Side-chain recognition between a minibinder and undecaprenyl-diphosphatase

The target was undecaprenyl-diphosphatase from Ferrithrix thermotolerans, a type of membrane enzyme that recycles the lipid carrier for bacterial cell wall synthesis.

Target sequence: MRVFDRDATASRNKIIEIVSRLDSAVDSAFEPLRHKEGANKLFYSASALADHSIIWFIVALSLYFLRPRYKKEALQAAAILFAESGFVNVIVKTIFRRQRPIHVGDRPLPLRQPLTSSFPSGHATAATCAAVLFGDVKYLKWPIRIFAATVVMSRVHVKIHHASDVIAGVGVGWVFANVAKRTVTKVFGGSN

The site comprised a largely hydrophobic helical surface, running from I54 to R97, and more polar loop and helix residues nearby, including H52, S118, H123 and R155. The binder was a helical protein of 64 residues, initially without a reliably predicted position on the target.

Starting binder sequence: MSAEQMIKFVKAFQSDDPDFKELMRLYNKLQDGLITEEDWEEMKYYAKKIKEKYGLDLSFHLGI

A model of the two together, with the target as the first chain:
Amino acid sequence: MRVFDRDATASRNKIIEIVSRLDSAVDSAFEPLRHKEGANKLFYSASALADHSIIWFIVALSLYFLRPRYKKEALQAAAILFAESGFVNVIVKTIFRRQRPIHVGDRPLPLRQPLTSSFPSGHATAATCAAVLFGDVKYLKWPIRIFAATVVMSRVHVKIHHASDVIAGVGVGWVFANVAKRTVTKVFGGSN
Amino acid sequence: MSAEQMIKFVKAFQSDDPDFKELMRLYNKLQDGLITEEDWEEMKYYAKKIKEKYGLDLSFHLGI
């Protein structure tokens, strides 16, 4: 008998409720902006530019050719962003498979639970990675942070991701970027 | 990732290549959690075509 199953379910329901309240609050905060043409142009453009991390690779490429002092940082950033994308994509596939590894004999497939199918936000993960990786480049730190924040917020604005998906993406991106930077420094001894 | 690979990736993304556009459509399905096993196999197929066409190996980027 599973007494803990009932207790675990009740605790999970409370966590789901808290997350749902956060998601709703953030979504409601964006609602006034969704009716403003300027905000729409800003957020839709930021999301489009960040598709497939293309803007972050363009920044790395520009840095490589236009700032010779930062050629090493540009190559490292590109490599880490490339690896970050693969890491996130494997996570997304793994989570999707875990939610549907069992044939629900009585349920017609497929299960549609949009919250879990969108988690985490790949745009948010990549933008956060970029903000960390380019943060060591003089004069690029704050422009990249501001644009990355705009990309992150845009995912909620355009209603593709919930706030929790975005927050998770930021967390994953931050951890991945810092671990990757530390690993590169340790392996190559290239710090200062 | 080399500078050459970065250039190839940006060039392919800016092109109107239908094979690359199809690969990006499948990638978007992956990011939305809507990718099927059939789509995954198609993604491998188009990733191979892009590698042959541009010399750009996207398998690690795509998680395949």

All structures, and all judgments of whether binding rose, fell or held steady, were computed rather than measured. Substitutions always refer to the binder.

Mutant 1. F13L + M24Y exchanged a ring for a branched side chain in the first helix and introduced a ring in the second. Neither original residue had dependable contacts. The pair was predicted to reduce affinity and was dropped. The binder's placement remained uncertain, leaving no structural explanation.

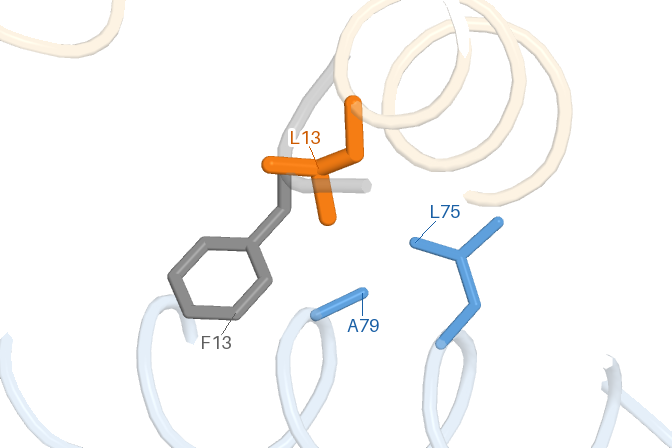
F13L in an overlay near target L75 and A79, with the old side chain gray, the new one orange and target residues blue, as in all close-ups. Here and below, any dashes link polar atoms that lie close in one sampled model; the text counts only contacts that most of the models share.

Mutant 2. M1V + D32L shortened the first residue and removed a charge from the second helix, both at positions without known partners. The modelled complex appeared less stable than that of the starting design, which was kept. Again, no trustworthy contacts emerged to explain the result.

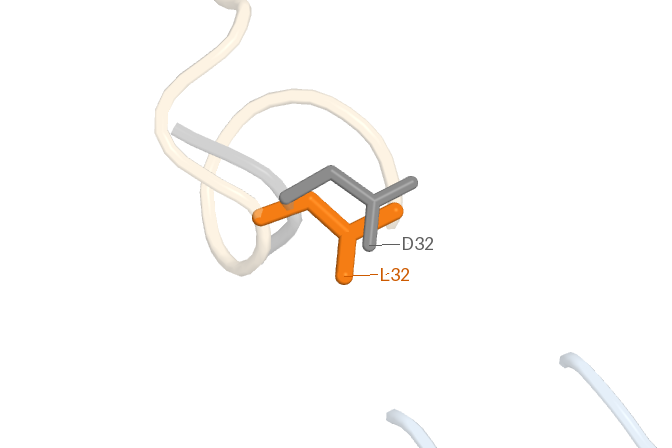
D32L in an overlay, with no target residue close enough to be drawn.

Mutant 3. V10L enlarged a hydrophobic residue of the first helix whose contacts were undetermined. Predicted binding stayed about the same, and valine was retained. The extra carbon did not settle the binder's placement.

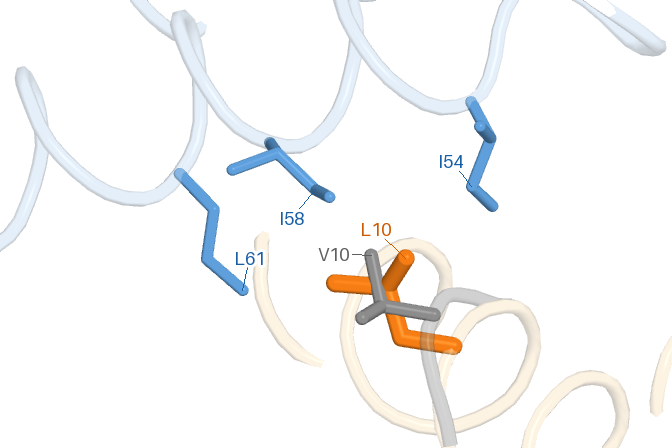
V10L with target I54, I58 and L61.

Mutant 4. Y27S removed an aromatic ring from the second helix, where no partners could yet be assigned. It was computed to be roughly affinity-neutral and was not adopted. With neither design reliably docked, this said little about the ring's value.

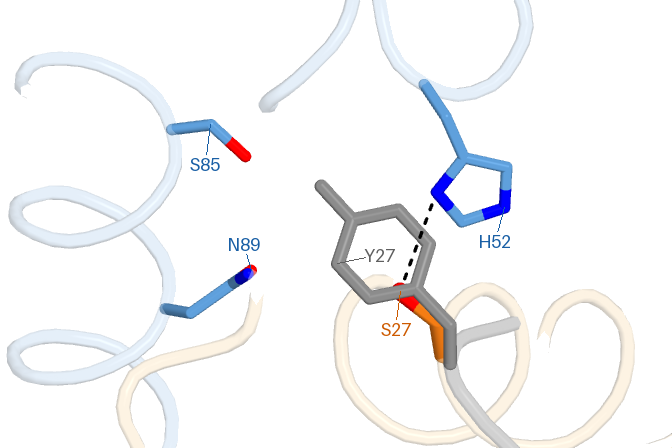
Y27S with target H52, S85 and N89.

Mutant 5. H61F replaced a polar ring, also without established contacts, in the binder's C-terminal loop. The complex was predicted to be more stable, and this mutant became the best design so far. A well-defined arrangement appeared, with F61 against target F57, F82 and S85 and its backbone hydrogen-bonded to S85 and N89. The nonpolar ring probably suited this aromatic patch better than histidine, anchoring the loop.

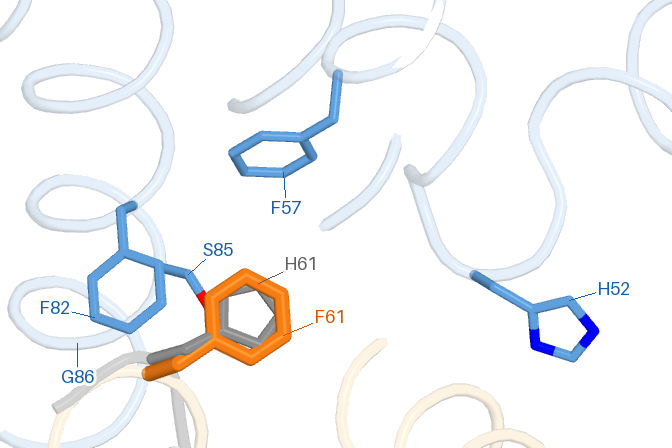
H61F with target H52, F57, F82, S85 and G86.

Mutant 6. M6L + D32N altered both of the first two helices. M6 had rested on target A60, L61, Y64 and A78, while D32 had formed a salt bridge with R155, hydrogen-bonded to H123 and touched I160. The pair was expected to bind more tightly and was carried forward. L6 traded Y64 for F57, N32 kept I160 and a hydrogen bond to R155, and binder L30 gained target V92, although binder M1, N28 and Q31 lost contacts. Improved hydrophobic fit may have outweighed the lost salt bridge, but neither substitution was isolated.

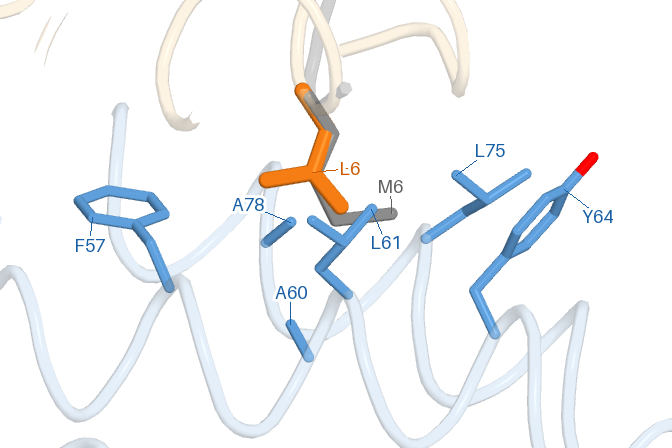
M6L with target F57, A60, L61, Y64, L75 and A78.

Mutant 7. F13L, this time alone, removed a ring that lay against target H52 and I54. It was predicted to reduce affinity sharply and was rejected. The binder no longer docked reliably, suggesting that leucine could not reproduce the ring's broad, flat contact.

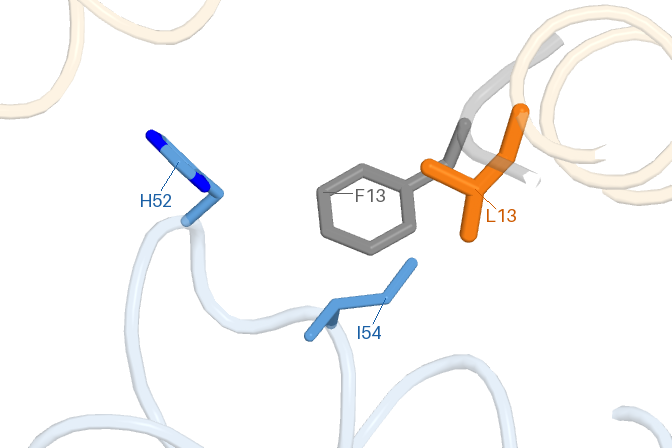
F13L in an overlay with target H52 and I54.

Mutant 8. N28D + Q31E made two amides in the second helix acidic. N28 had touched target H52, and Q31 had only grazed G122, H123 and H161. The modelled complex appeared about as stable as the best design so far, which stayed in place. D28 hydrogen-bonded to H52, E31 bonded to H123 and made a backbone hydrogen bond with S118, and binder E37 formed a salt bridge with target R97. The cost of stripping water from the charges may have offset these gains.

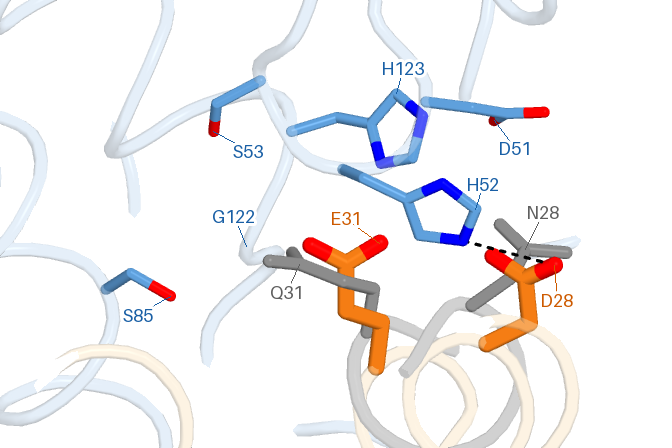
N28D + Q31E with target D51, H52, S53, S85, G122 and H123.

Mutant 9. L62T put a small polar residue in the C-terminal loop, where leucine had just brushed target N89. Predicted binding was far weaker, so leucine stayed. No dependable docking remained. So slight a contact could hardly explain this, and leucine may instead have supported the loop's shape.

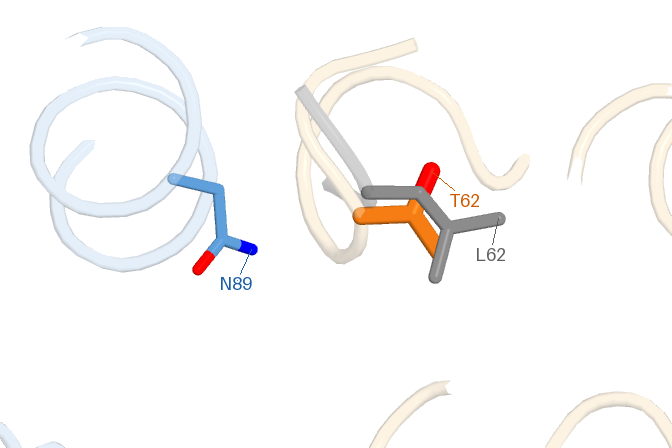
L62T in an overlay with target N89.

Mutant 10. L30V + Q31E changed neighbors in the second helix. L30 had packed against target N89 and V92, while Q31 lay at the fringe of G122, H123 and H161. The pair was computed to lower affinity greatly and was discarded. The binder's position became uncertain, and the contacts did not reveal whether one substitution or their combination was responsible.

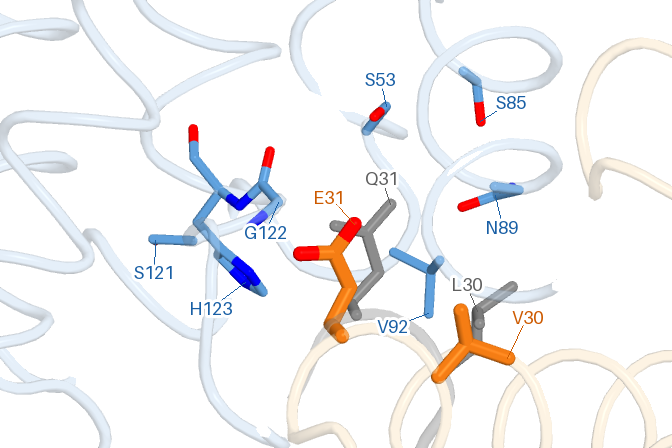
L30V + Q31E in an overlay with target S53, S85, N89, V92, S121, G122 and H123.

Mutant 11. L62F placed an aromatic ring at the loop position that lightly touched target N89. The modelled complex appeared far less stable than the best design so far, and the substitution was dropped. Reliable docking was lost, as with threonine, suggesting that leucine's size and shape mattered beyond hydrophobicity alone.

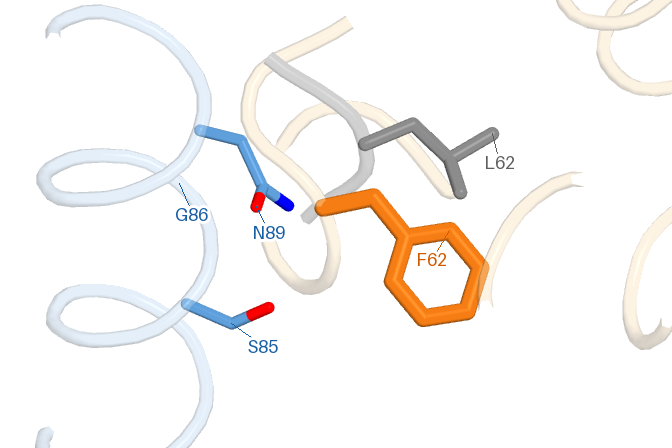
L62F in an overlay with target S85, G86 and N89.

Mutant 12. F9Y + L34Y introduced tyrosines in the first helix, where F9 met target F57, and in the loop after the second, where L34 met Q113. The mutant was expected to bind much more weakly and was set aside. It had no well-defined placement. A buried hydroxyl at position 9 or excess bulk at 34 could have been responsible.

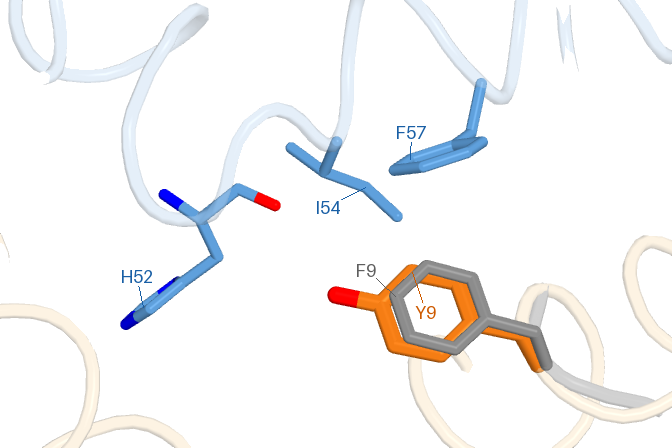
F9Y in an overlay with target H52, I54 and F57.

Mutant 13. Q31N + F60M shortened the amide bordering target G122, H123 and H161 and replaced a loop ring that rested on F82. The pair was predicted to reduce affinity severely and was not kept. Docking became unreliable. Methionine's flexibility or asparagine's shorter reach may have contributed, but their effects could not be separated.

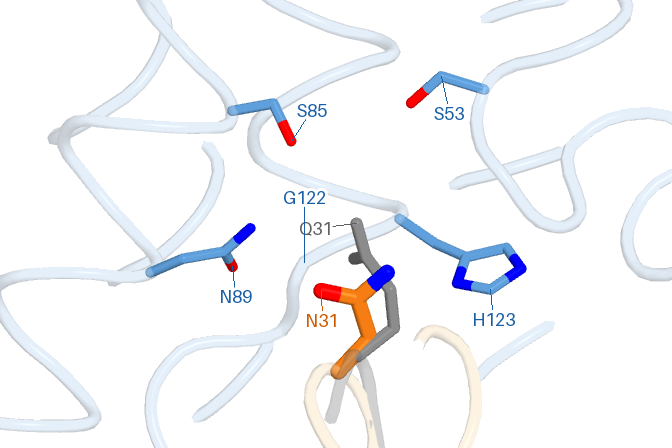
Q31N in an overlay with target S53, S85, N89, G122 and H123.

Mutant 14. Y27F + D57Q removed a hydroxyl and a charge. Y27 had lain against target H52 and hydrogen-bonded to S85, whereas D57, in the C-terminal loop, had scarcely reached F82. The complex was computed to be much less stable, and both original residues stayed. No reliable contacts remained. Losing the bond to S85 was a plausible cause, although D57Q might also have disturbed the loop.

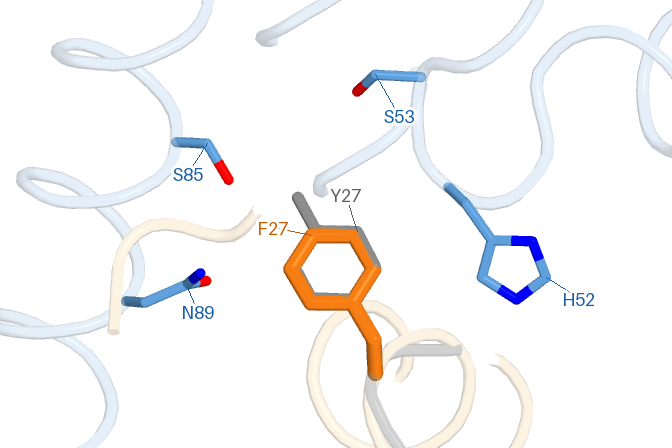
Y27F in an overlay with target H52, S53, S85 and N89.

Mutant 15. Q31E + F60L charged the residue bordering target G122, H123 and H161 and put a branched side chain in place of the ring on F82. Predicted binding strengthened, making this the best design so far. L60 packed against both F82 and A83, and its backbone hydrogen-bonded to that of G86. E31 made a backbone hydrogen bond with H161 but approached the like-charged target D51. Leucine may have seated the loop more closely, though the gain belonged to the pair.

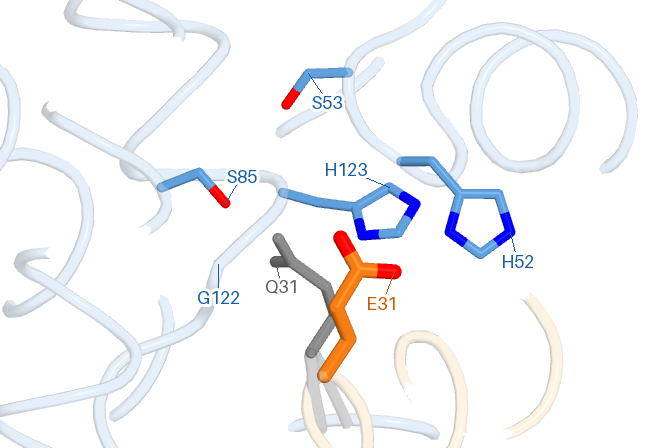
Q31E with target H52, S53, S85, G122 and H123.

Mutant 16. L30V shortened a side chain in the second helix that now touched only target N89. It was predicted to enhance affinity and was carried forward. V30 reached both N89 and V92, binder N28 packed and hydrogen-bonded with target H52, and binder W40 met N89. Hydrogen bonds from binder N32 to R155 and from the F61 backbone to N89 disappeared. Valine probably let the helix settle differently. The contrast with mutant 10, which differed only in having F60, suggested that the fit depended on the loop.

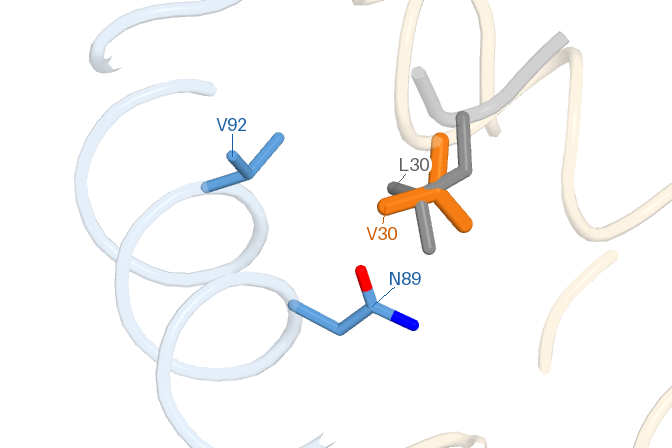
L30V with target N89 and V92.

Mutant 17. E31Q + L60P removed a charge and constrained the loop. E31 now packed and hydrogen-bonded with target H123 and made a backbone hydrogen bond with S118. L60 lay on F82 and A83, bonded backbone to backbone with G86. The modelled complex appeared far less stable, and the pair was rejected. The binder lost its defined placement. Proline, rigid and lacking an amide hydrogen, was the likelier cause because glutamine had been tolerated earlier, but neither was tested alone.

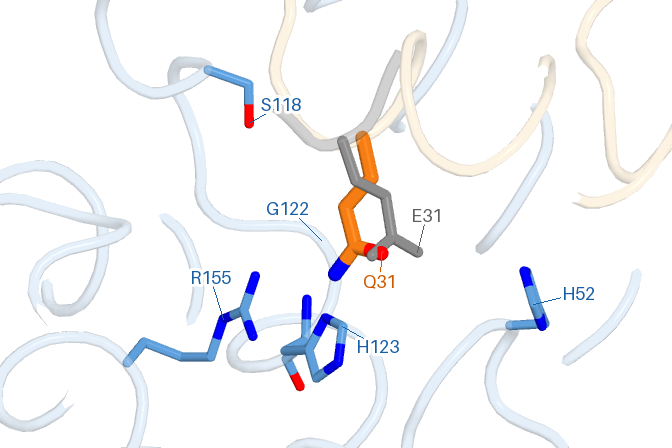
E31Q in an overlay with target H52, S118, G122, H123 and R155.

The best design overall was mutant 16, carrying M6L + L30V + Q31E + D32N + F60L + H61F. It had a confidently modelled interface and was predicted to bind far better than the starting design.

Final binder sequence: MSAEQLIKFVKAFQSDDPDFKELMRLYNKVENGLITEEDWEEMKYYAKKIKEKYGLDLSLFLGI

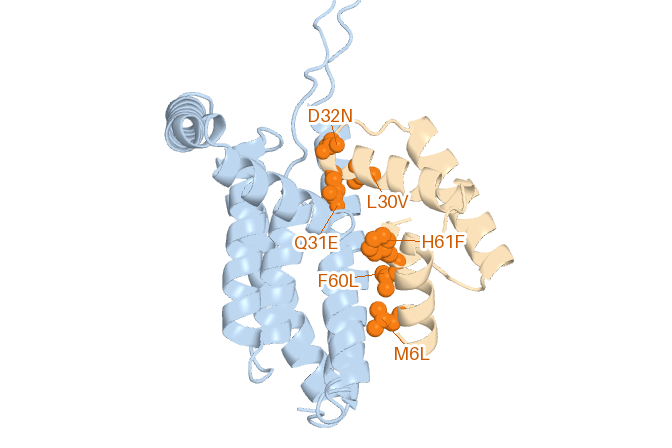
The final complex, with the target pale blue, the binder pale orange and side chains that differ from the start as orange spheres.

The predictions favored a nonpolar first helix, with binder L6, F9 and V10 covering the surface around target F57 and L61, and an aromatic F13 against H52 and I54. In the C-terminal loop, they favored phenylalanine at 61 against target F57 and F82, flanked by leucines, with backbone hydrogen bonds to S85, G86 and N89. In the second helix, they favored a compact V30 against target N89 and V92 when L60 was present. Polar partners completed the modelled interface, pairing binder Y27 with target S85, N28 with H52 and E31 with H123, although their individual value was not established.

The predictions argued against leucine at binder position 13 and threonine or phenylalanine at 62. Tyrosine at 9 or 34, phenylalanine at 27, asparagine at 31, glutamine at 57, and methionine or proline at 60 were also suspect, but only as members of pairs. Extra hydrogen bonds and salt bridges did not by themselves ensure stronger predicted binding.